# Reshaping an antibody against a Knr4/Smi1-like protein

The target is a Knr4/Smi1-like domain-containing protein from Gammaproteobacteria: MNSIDLFVKNWGSKSVMVPIKDHDIKELESKLNIFVPDSYKYLISTYGLVHTPNVLTKICDLSSELSEVQDFLSLEDIFSLSKLYEMTGMPKGHILFASDCKGNMFCFKLTDCARQKTDVPVWFFDHDLCTVNKVSQSFIGWLEEFNAL

The starting binder is an antibody Fv: VH: DVQLQESGPSLVKPSQTLSLTCSVTGDFVEDHFWSWIRKFPGNRLEYMGYVYTPKLPGYNPSLKSRISITRDTSKNQYYLDLNSVTTEDTATYYCANLKRQYWGQGTLVTVSA VL: DIVLTQSPATLSVTPGNSVSLSCRASQSVKPFLHWYQQKSHESPRLLIKYFALRESGIPSRFSGSGSGTDFTLSINSVETEDFGMYFCQQSFKQIYTFGGGTKLEIK

This is the structural model for those sequences.
């Protein structure tokens, strides 16, 4: 069982999730002129838009410094919100892909999506502070941090 | 197909506790933040608060320590308790999940001597 | 707390005319400002999310905009089903707040 499968097993909600079709992912990539990482594509094309409600509970119980993930964004929201967040003070050059419970965002750098890659760093936008900080060297490594909780 | 249904008394006497239940079908109460919102006779809306886990409720400061929002995952329900009510608490009460746009139909609660 | 001030309190309009409703936030909340419609005996209905994005199924005559702390809901060519209450709501903080509302009524 790879780390992505394990993440969904550990944290995915019991709700039925619908895998995202490859055609829809390619349409998003064309609209944004990007290539999403293969690791992220595997997650959404295998499991869909994963909802992870219990990550926050575990982080609070452990008093962990890890930023919780709650939802993976729909492709429509990735397109709409990535543009809109730049208009509200977020540094440019990011693609949003997931959120916490407060509307803070996990994102990729556009420069890391200029060509097809297996895996890329994960960044976190805090909307209260208007800061973007790297939270993991890779998407898989980011999911492994949740698997280690 | 998610549905929220409020239940509880329609009439409460001043100084008593107003207790309401929200029954959730089609989704799991443990998976989301769940809210109570009320509409006063003058059409003003007030966000009352939310529950997520028993350790993570959040309450509107205007309701101070009078409010408690709790859940029961085995019944797939969550609850509102509002203590020491007055006639100013007369309102239509909604259970809701604003991120998913789930709303109950609302239940009118009148506080009257 | 974040206070949302809506104006006007009541707006009378003849169907076919266009209107703008105002919501001013006591601090920056962008993009976390949303617009709801509530008709008599109904639950609130989300119209515009993130100040400018129309919710699925909402007619294109509804649009939203914002600058700084000032937000506007516009209804182009008001129809008879549009009469009712309109609220702005912020989700910038975990404890949400609603504006005082604007009643849209037939002139």
């Amino acid at each position: 069982m790879n780390s992505i499968d394990l993440f969904v097993k550990n944290w995915g909600s019991k709700s039925v999730m619908v895998p995202i079709k490859d055609h829809d992912i390619k349409e998003l990539e064309s609209k944004l002129n990007i290539f999403v990482p293969d690791s992220y594509k595997y997650l959404i094309s295998t499991y869909g838009l994963v909802h992870t409600p219990n990550v926050l509970t575990k982080i609070c119980d452990l008093s962990s410094e890890l930023s919780e993930v709650q939802d993976f964004l729909s492709l429509e929201d990735i397109f709409s919100l990535s543009k809109l967040y730049e208009m509200t003070g977020m540094p440019k050059g990011h693609i949003l892909f997931a959120s916490d419970c407060k509307g803070n965002m996990f994102c990729f750098k556009l420069t890391d999506c200029a060509r097809q890659k297996t895996d890329v760093p994960v960044w976190f936008f805090d909307h209260d502070l208007c800061t973007v900080n790297k939270v993991s060297q890779s998407f898989i490594g980011w999911l492994e941090e949740f698997n280690a909780l | 197909d998610v549905q929220l249904q409020e239940s509880g008394p329609s009439l409460v006497k001043p100084s008593q506790t107003l207790s309401l239940t929200c029954s959730v079908t089609g989704d799991f109460v443990e998976d989301h933040f769940w809210s109570w919102i009320r509409k006063f006779p003058g059409n003003r809306l007030e966000y009352m608060g939310y529950v997520y886990t028993p350790k993570l409720p959040g309450y509107n400061p205007s309701l101070k320590s009078r409010i408690s929002i709790t859940r029961d995952t085995s019944k797939n329900q969550y609850y509102l308790d509002l203590n020491s009510v007055t006639t100013e608490d007369t309102a239509t009460y909604y259970c809701a999940n604003l991120k998913r746009q789930y709303w109950g139909q609302g239940t009118l609660v009148t506080v009257s001597a | 707390d974040i206070v949302l001030t809506q104006s006007p309190a009541t707006l009378s309009v003849t169907p076919g005319n266009s209107v703008s409703l105002s919501c001013r936030a006591s601090q920056s909340v962008k993009p976390f400002l949303h617009w709801y419609q509530q008709k008599s005996h109904e639950s609130p209905r989300l119209l515009i999310k993130y100040f400018a994005l129309r919710e699925s199924g909402i007619p294109s005559r509804f649009s939203g905009s914002g600058s700084g702390t000032d937000f506007t809901l516009s209804i182009n060519s008001v129809e008879t089903e549009d009469f009712g209450m309109y609220f702005c709501q912020q989700s910038f903080k975990q404890i949400y707040t609603f504006g005082g509302g604007t009643k849209l009524e037939i002139k």

HC and LC mark the antibody's heavy and light chains, each numbered sequentially. The heavy chain meets the target around Lys14, His51 and a helical stretch including Pro53 and Leu56. The light chain covers the target's helix from Ser80 to Thr88 and the loop at His127.

Every effect below reflects how a prediction model rates the interface, so structures and outcomes alike are computed, not measured.

## 1. Glutamate at HC 31

The first design puts glutamate in place of HC Asp31, which rests against the target's His51 and Pro53 and hydrogen bonds to His51 through its backbone.

Predicted affinity is much higher, and this becomes the working design. Glutamate keeps those contacts and adds hydrogen bonds to the target's Ser13 and Lys14 backbone, while LC Gln94 meets target Lys102. The charge is unchanged, so the gain probably comes from the reach of one extra methylene group.

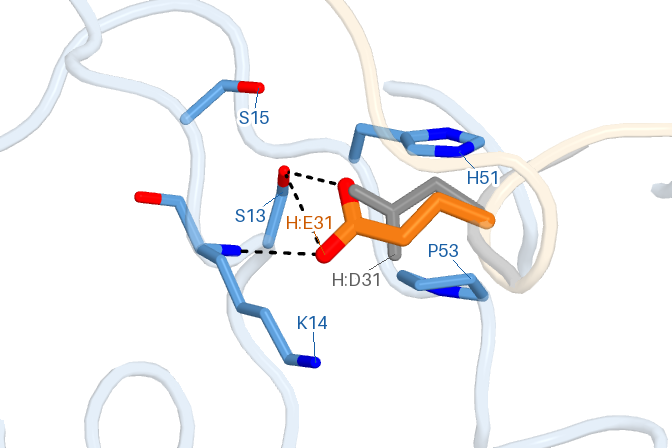
HC Asp31 (gray) and its glutamate replacement (orange), with target Ser13, Lys14, Ser15, His51 and Pro53 in blue. Only one of the repeated predictions is pictured each time, with dashes for its possible hydrogen bonds; the text follows the consensus of the predictions, so the two can differ.

## 2. Glycine at LC 92

Glycine goes in place of LC Phe92, which lies against the target's His127.

The design scores about level with the working design and is set aside. Glycine only grazes His127, and LC Gln94 loses target Lys102, suggesting that neither contact contributes much.

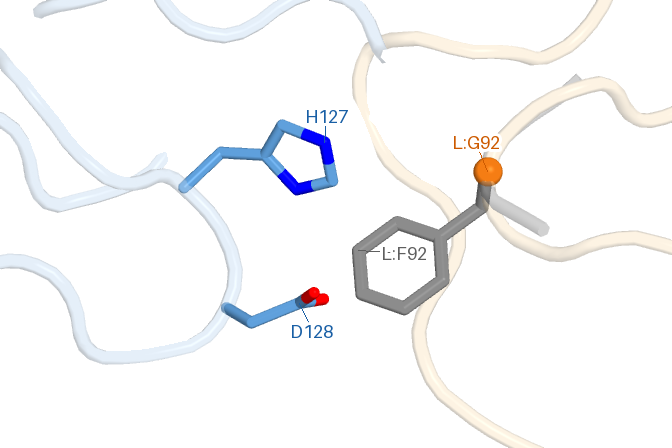
Glycine in place of LC Phe92, near target His127 and Asp128.

## 3. Tyrosine at HC 28

This design has tyrosine in place of HC Phe28, a neighbor of the target's Lys14.

Predicted affinity is essentially unchanged, so phenylalanine stays. Tyrosine leans on the same lysine, and its hydroxyl appears to add little.

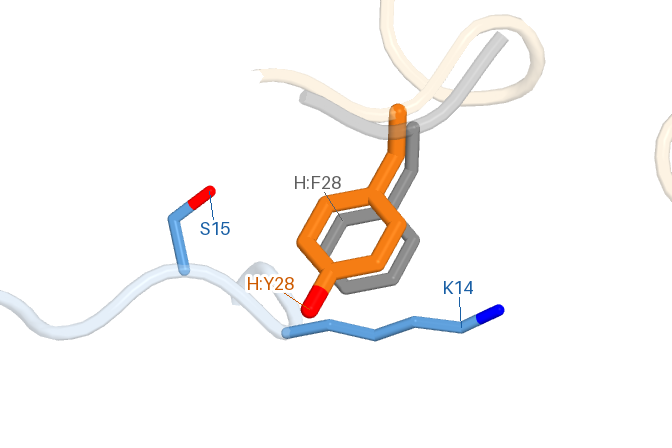
Tyrosine in place of HC Phe28, near target Lys14 and Ser15.

## 4. Changes at HC 100, LC 30 and LC 51

Tryptophan goes in place of HC Arg100, glutamate in place of LC Lys30, and leucine in place of LC Phe51. The arginine forms a salt bridge with target Asp71, while the lysine and phenylalanine touch target Thr88 and Leu84, respectively.

The combination scores far below the working design and is dropped. The antibody cannot be placed reliably, so there are no new contacts to read. Losing the salt bridge is a plausible cause, but any of the changes could be responsible.

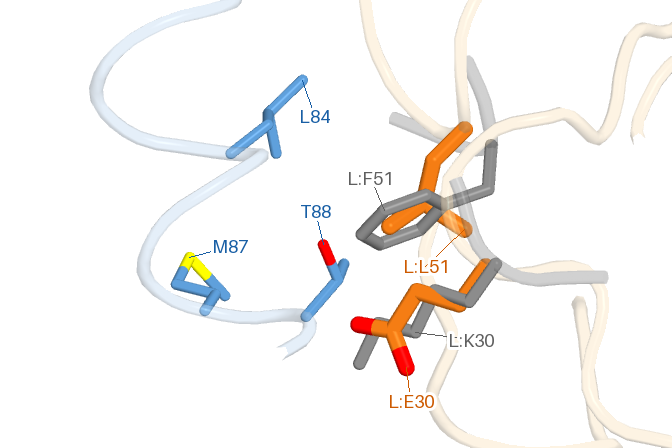
Glutamate in place of LC Lys30 and leucine in place of LC Phe51, with target Leu84, Met87 and Thr88.

## 5. Glycine at HC 33

Next comes glycine in place of HC Phe33, whose ring sits against the target's Leu56 and Cys101.

The change is expected to reduce affinity and is not kept. Glycine makes no lasting contact. HC Tyr52 shifts its hydrogen bond from the backbone of target Pro53 to that of Cys101, and LC Lys93 gains a salt bridge to target Asp128. Apparently neither makes up for the missing ring.

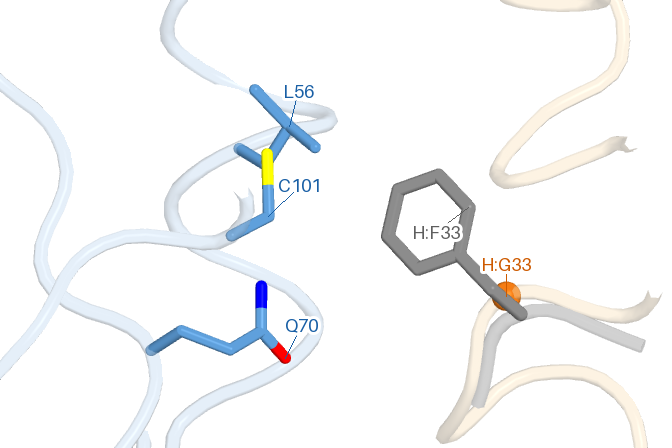
Glycine in place of HC Phe33, with target Leu56, Gln70 and Cys101.

## 6. Changes at HC 52 and HC 53

Phenylalanine goes in place of HC Tyr52, and asparagine in place of HC Thr53. The tyrosine contacts the target's Pro53 and Leu56 and hydrogen bonds to the Pro53 backbone; the threonine touches target Thr57.

The pair scores above the working design and replaces it. Phenylalanine keeps both nonpolar contacts without the hydrogen bond, and asparagine only brushes Thr57. These contacts do not explain the gain. A hydroxyl may be costly to bury here, but neither change is tested alone.

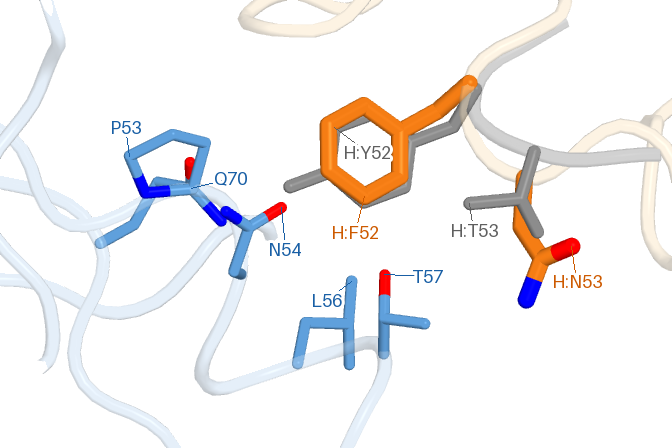
Phenylalanine in place of HC Tyr52 and asparagine in place of HC Thr53, around target Pro53, Leu56 and Thr57.

## 7. Alanine at LC 92

Here alanine stands in place of LC Phe92, the ring beside target His127.

Predicted affinity holds about steady, and the working design stays as it is. Alanine scarcely reaches His127, and HC Lys99 loses a hydrogen bond to the target's Cys101 backbone. As with glycine, the ring looks dispensable.

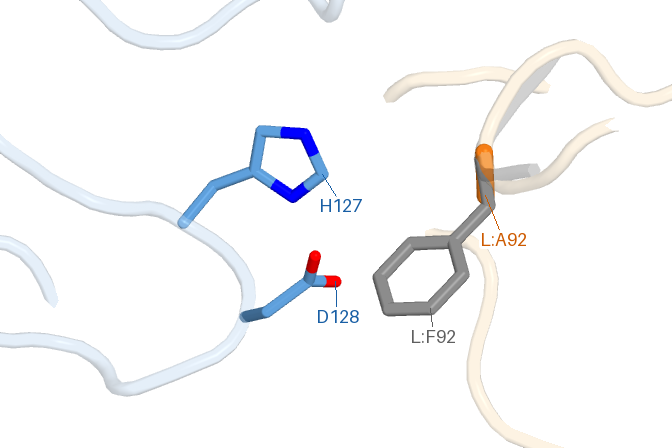
Alanine in place of LC Phe92, near target His127 and Asp128.

## 8. Changes at HC 32 and LC 31

Tyrosine goes in place of HC His32, which touches target His51, and threonine in place of LC Pro31, which rests on target Tyr85 and Thr88.

Predicted affinity is lower, so both are discarded. Tyrosine still meets His51, while threonine keeps Thr88 and trades Tyr85 for the target's Leu84 and Met87. Among other shifts, LC Phe32 loses target Gly103, and HC Lys99 swaps its bond to target Cys101 for a salt bridge with Asp71. Poorer light-chain packing may matter, though the two changes cannot be separated.

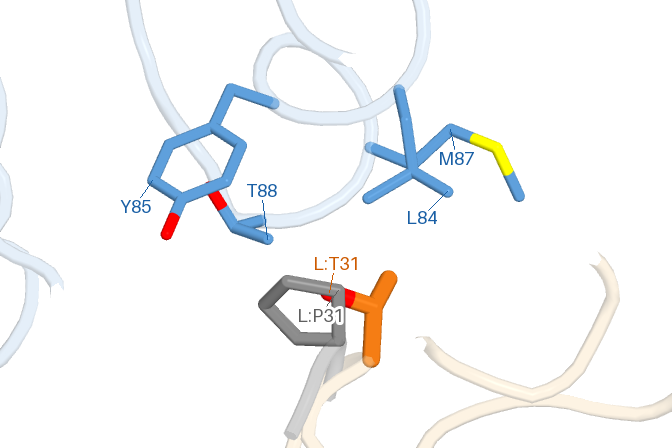
Threonine in place of LC Pro31, with target Leu84, Tyr85, Met87 and Thr88.

## 9. Glutamate at HC 28

This design puts glutamate in place of HC Phe28, which lies along the target's Lys14.

It scores below the working design and is left behind. Despite the nearby positive charge, glutamate finds no stable partner, and HC Glu31 moves a hydrogen bond from target Ser13 to Ser15. A ring probably suits this spot because it can lie against lysine's hydrocarbon stem.

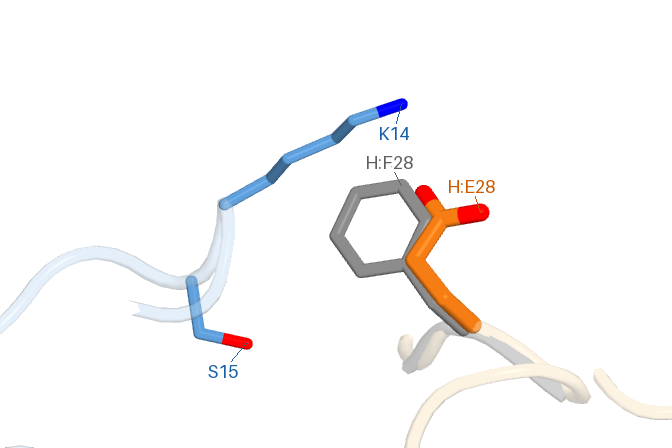
Glutamate in place of HC Phe28, near target Lys14 and Ser15.

## 10. Changes at HC 28, LC 31 and LC 55

Tyrosine goes in place of HC Phe28, leucine in place of LC Pro31, and isoleucine in place of LC Glu55. The phenylalanine touches target Lys14, the proline touches target Tyr85 and Thr88, and the glutamate has no consistent target contact.

Together they are expected to enhance affinity, and all three enter the working design. Tyrosine keeps Lys14, isoleucine stays off the target, and leucine adds target Leu84 to the proline's contacts. LC Phe51 also reaches Thr88, and LC Lys30 hydrogen bonds to the target's His127 backbone. Since tyrosine alone is neutral in design 3, leucine's broader coverage of the helix is an attractive but unproven explanation.

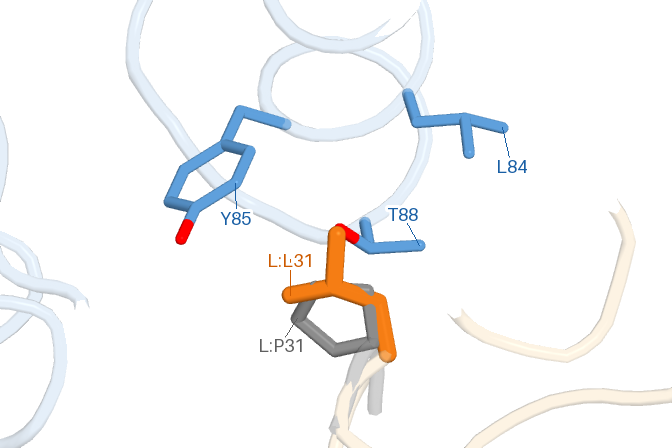
Leucine in place of LC Pro31, with target Leu84, Tyr85 and Thr88.

## 11. Aspartate at HC 52

Aspartate goes in place of HC Phe52, which covers the target's Pro53 and Leu56.

Predicted affinity is much lower, and phenylalanine stays. Aspartate holds no contact, and the losses spread: HC Phe33 leaves target Leu56, HC Leu56 leaves target Cys60, and LC Phe32 leaves target Gly103. A short, charged side chain that favors water is probably a poor match for this nonpolar patch.

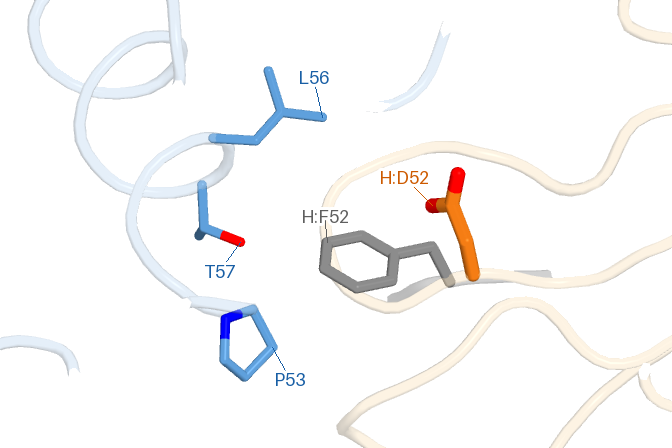
Aspartate in place of HC Phe52, with target Pro53, Leu56 and Thr57.

## 12. Changes at HC 31, HC 55 and LC 51

Serine goes in place of HC Glu31, isoleucine in place of HC Lys55, and tyrosine in place of LC Phe51. The glutamate hydrogen bonds to target Ser13, Lys14 and His51, the lysine just skims target Asp61, and the phenylalanine sits on target Leu84 and Thr88.

The design scores far below the working design and is dropped. No dependable binding arrangement emerges. Serine may be too short to keep glutamate's bonds, consistent with design 1, but the other changes could also contribute.

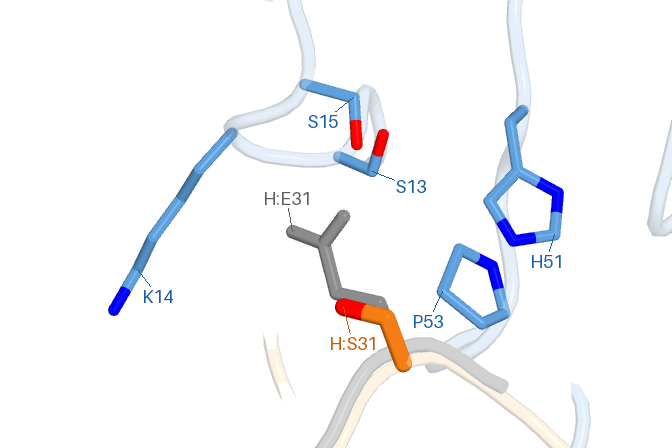
Serine in place of HC Glu31, with target Ser13, Lys14, Ser15, His51 and Pro53.

## 13. Glycine at HC 33 in a new background

Glycine in place of HC Phe33 returns, now in the updated working design, where the ring still touches target Leu56 and Cys101.

The change is expected to reduce affinity sharply and is rejected. Glycine again fails to engage, and HC Leu56 loses target Cys60. New hydrogen bonds from HC Lys99 and Arg100 to target Gln70 and His51 seem unable to compensate. The penalty may be larger now because HC Phe52 lacks the hydroxyl that reaches Cys101 in design 5.

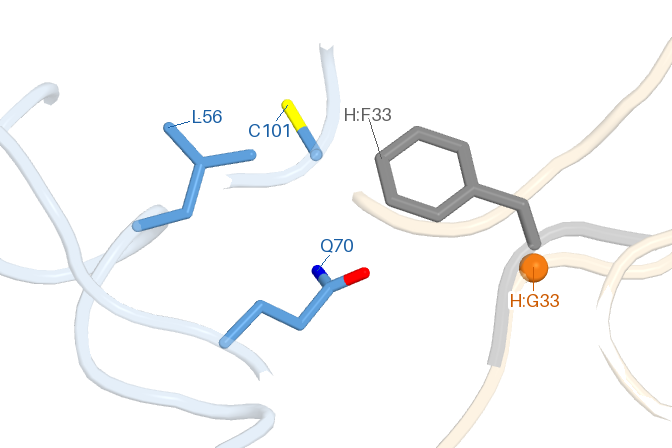
Glycine in place of HC Phe33, beside target Leu56, Gln70 and Cys101.

## 14. Asparagine at HC 33

Asparagine goes in place of HC Phe33, the partner of target Leu56 and Cys101.

Predicted affinity is lower, so the ring remains. Asparagine also makes no persistent contact, suggesting that this position needs nonpolar bulk.

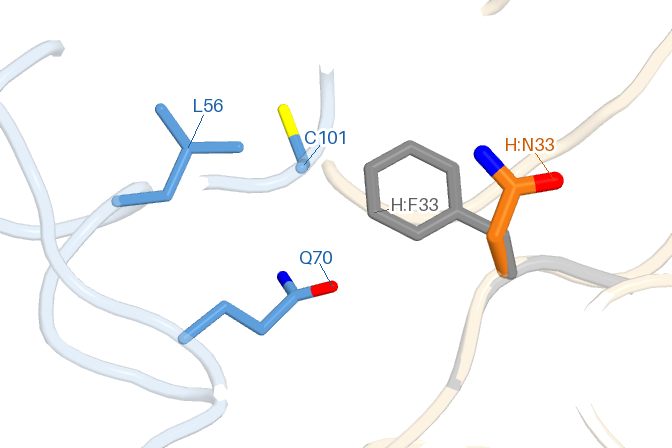
Asparagine in place of HC Phe33, with target Leu56, Gln70 and Cys101.

## What this target wants

Design 10 is the best overall and scores far above the starting antibody. It carries HC Tyr28, Glu31, Phe52 and Asn53, with LC Leu31 and Ile55.

Its sequence is: VH: DVQLQESGPSLVKPSQTLSLTCSVTGDYVEEHFWSWIRKFPGNRLEYMGYVFNPKLPGYNPSLKSRISITRDTSKNQYYLDLNSVTTEDTATYYCANLKRQYWGQGTLVTVSA VL: DIVLTQSPATLSVTPGNSVSLSCRASQSVKLFLHWYQQKSHESPRLLIKYFALRISGIPSRFSGSGSGTDFTLSINSVETEDFGMYFCQQSFKQIYTFGGGTKLEIK

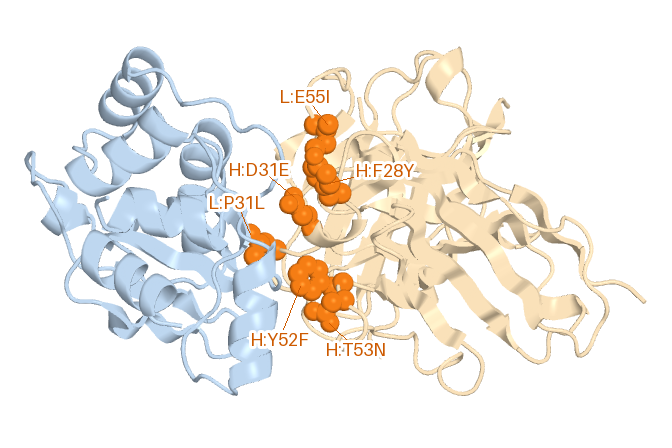
The final complex, with the target pale blue, the antibody pale orange and the changed side chains as orange spheres.

The predictions favor glutamate at HC 31, long enough to hydrogen bond with the target's Ser13 and Lys14, and nonpolar rings at HC 33 and HC 52 over target Pro53, Leu56 and Cys101. Either phenylalanine or tyrosine suits HC 28.

With less certainty, because the evidence comes from combined changes, they favor leucine at LC 31 and phenylalanine at LC 51 against the target's Leu84 and Thr88, and arginine at HC 100 opposite target Asp71. LC 92 can shrink with little effect.

The changes to avoid are small or polar residues at HC 33 and acidic residues at HC 28 or HC 52. Each gives up a ring's contact with the target and lowers predicted affinity.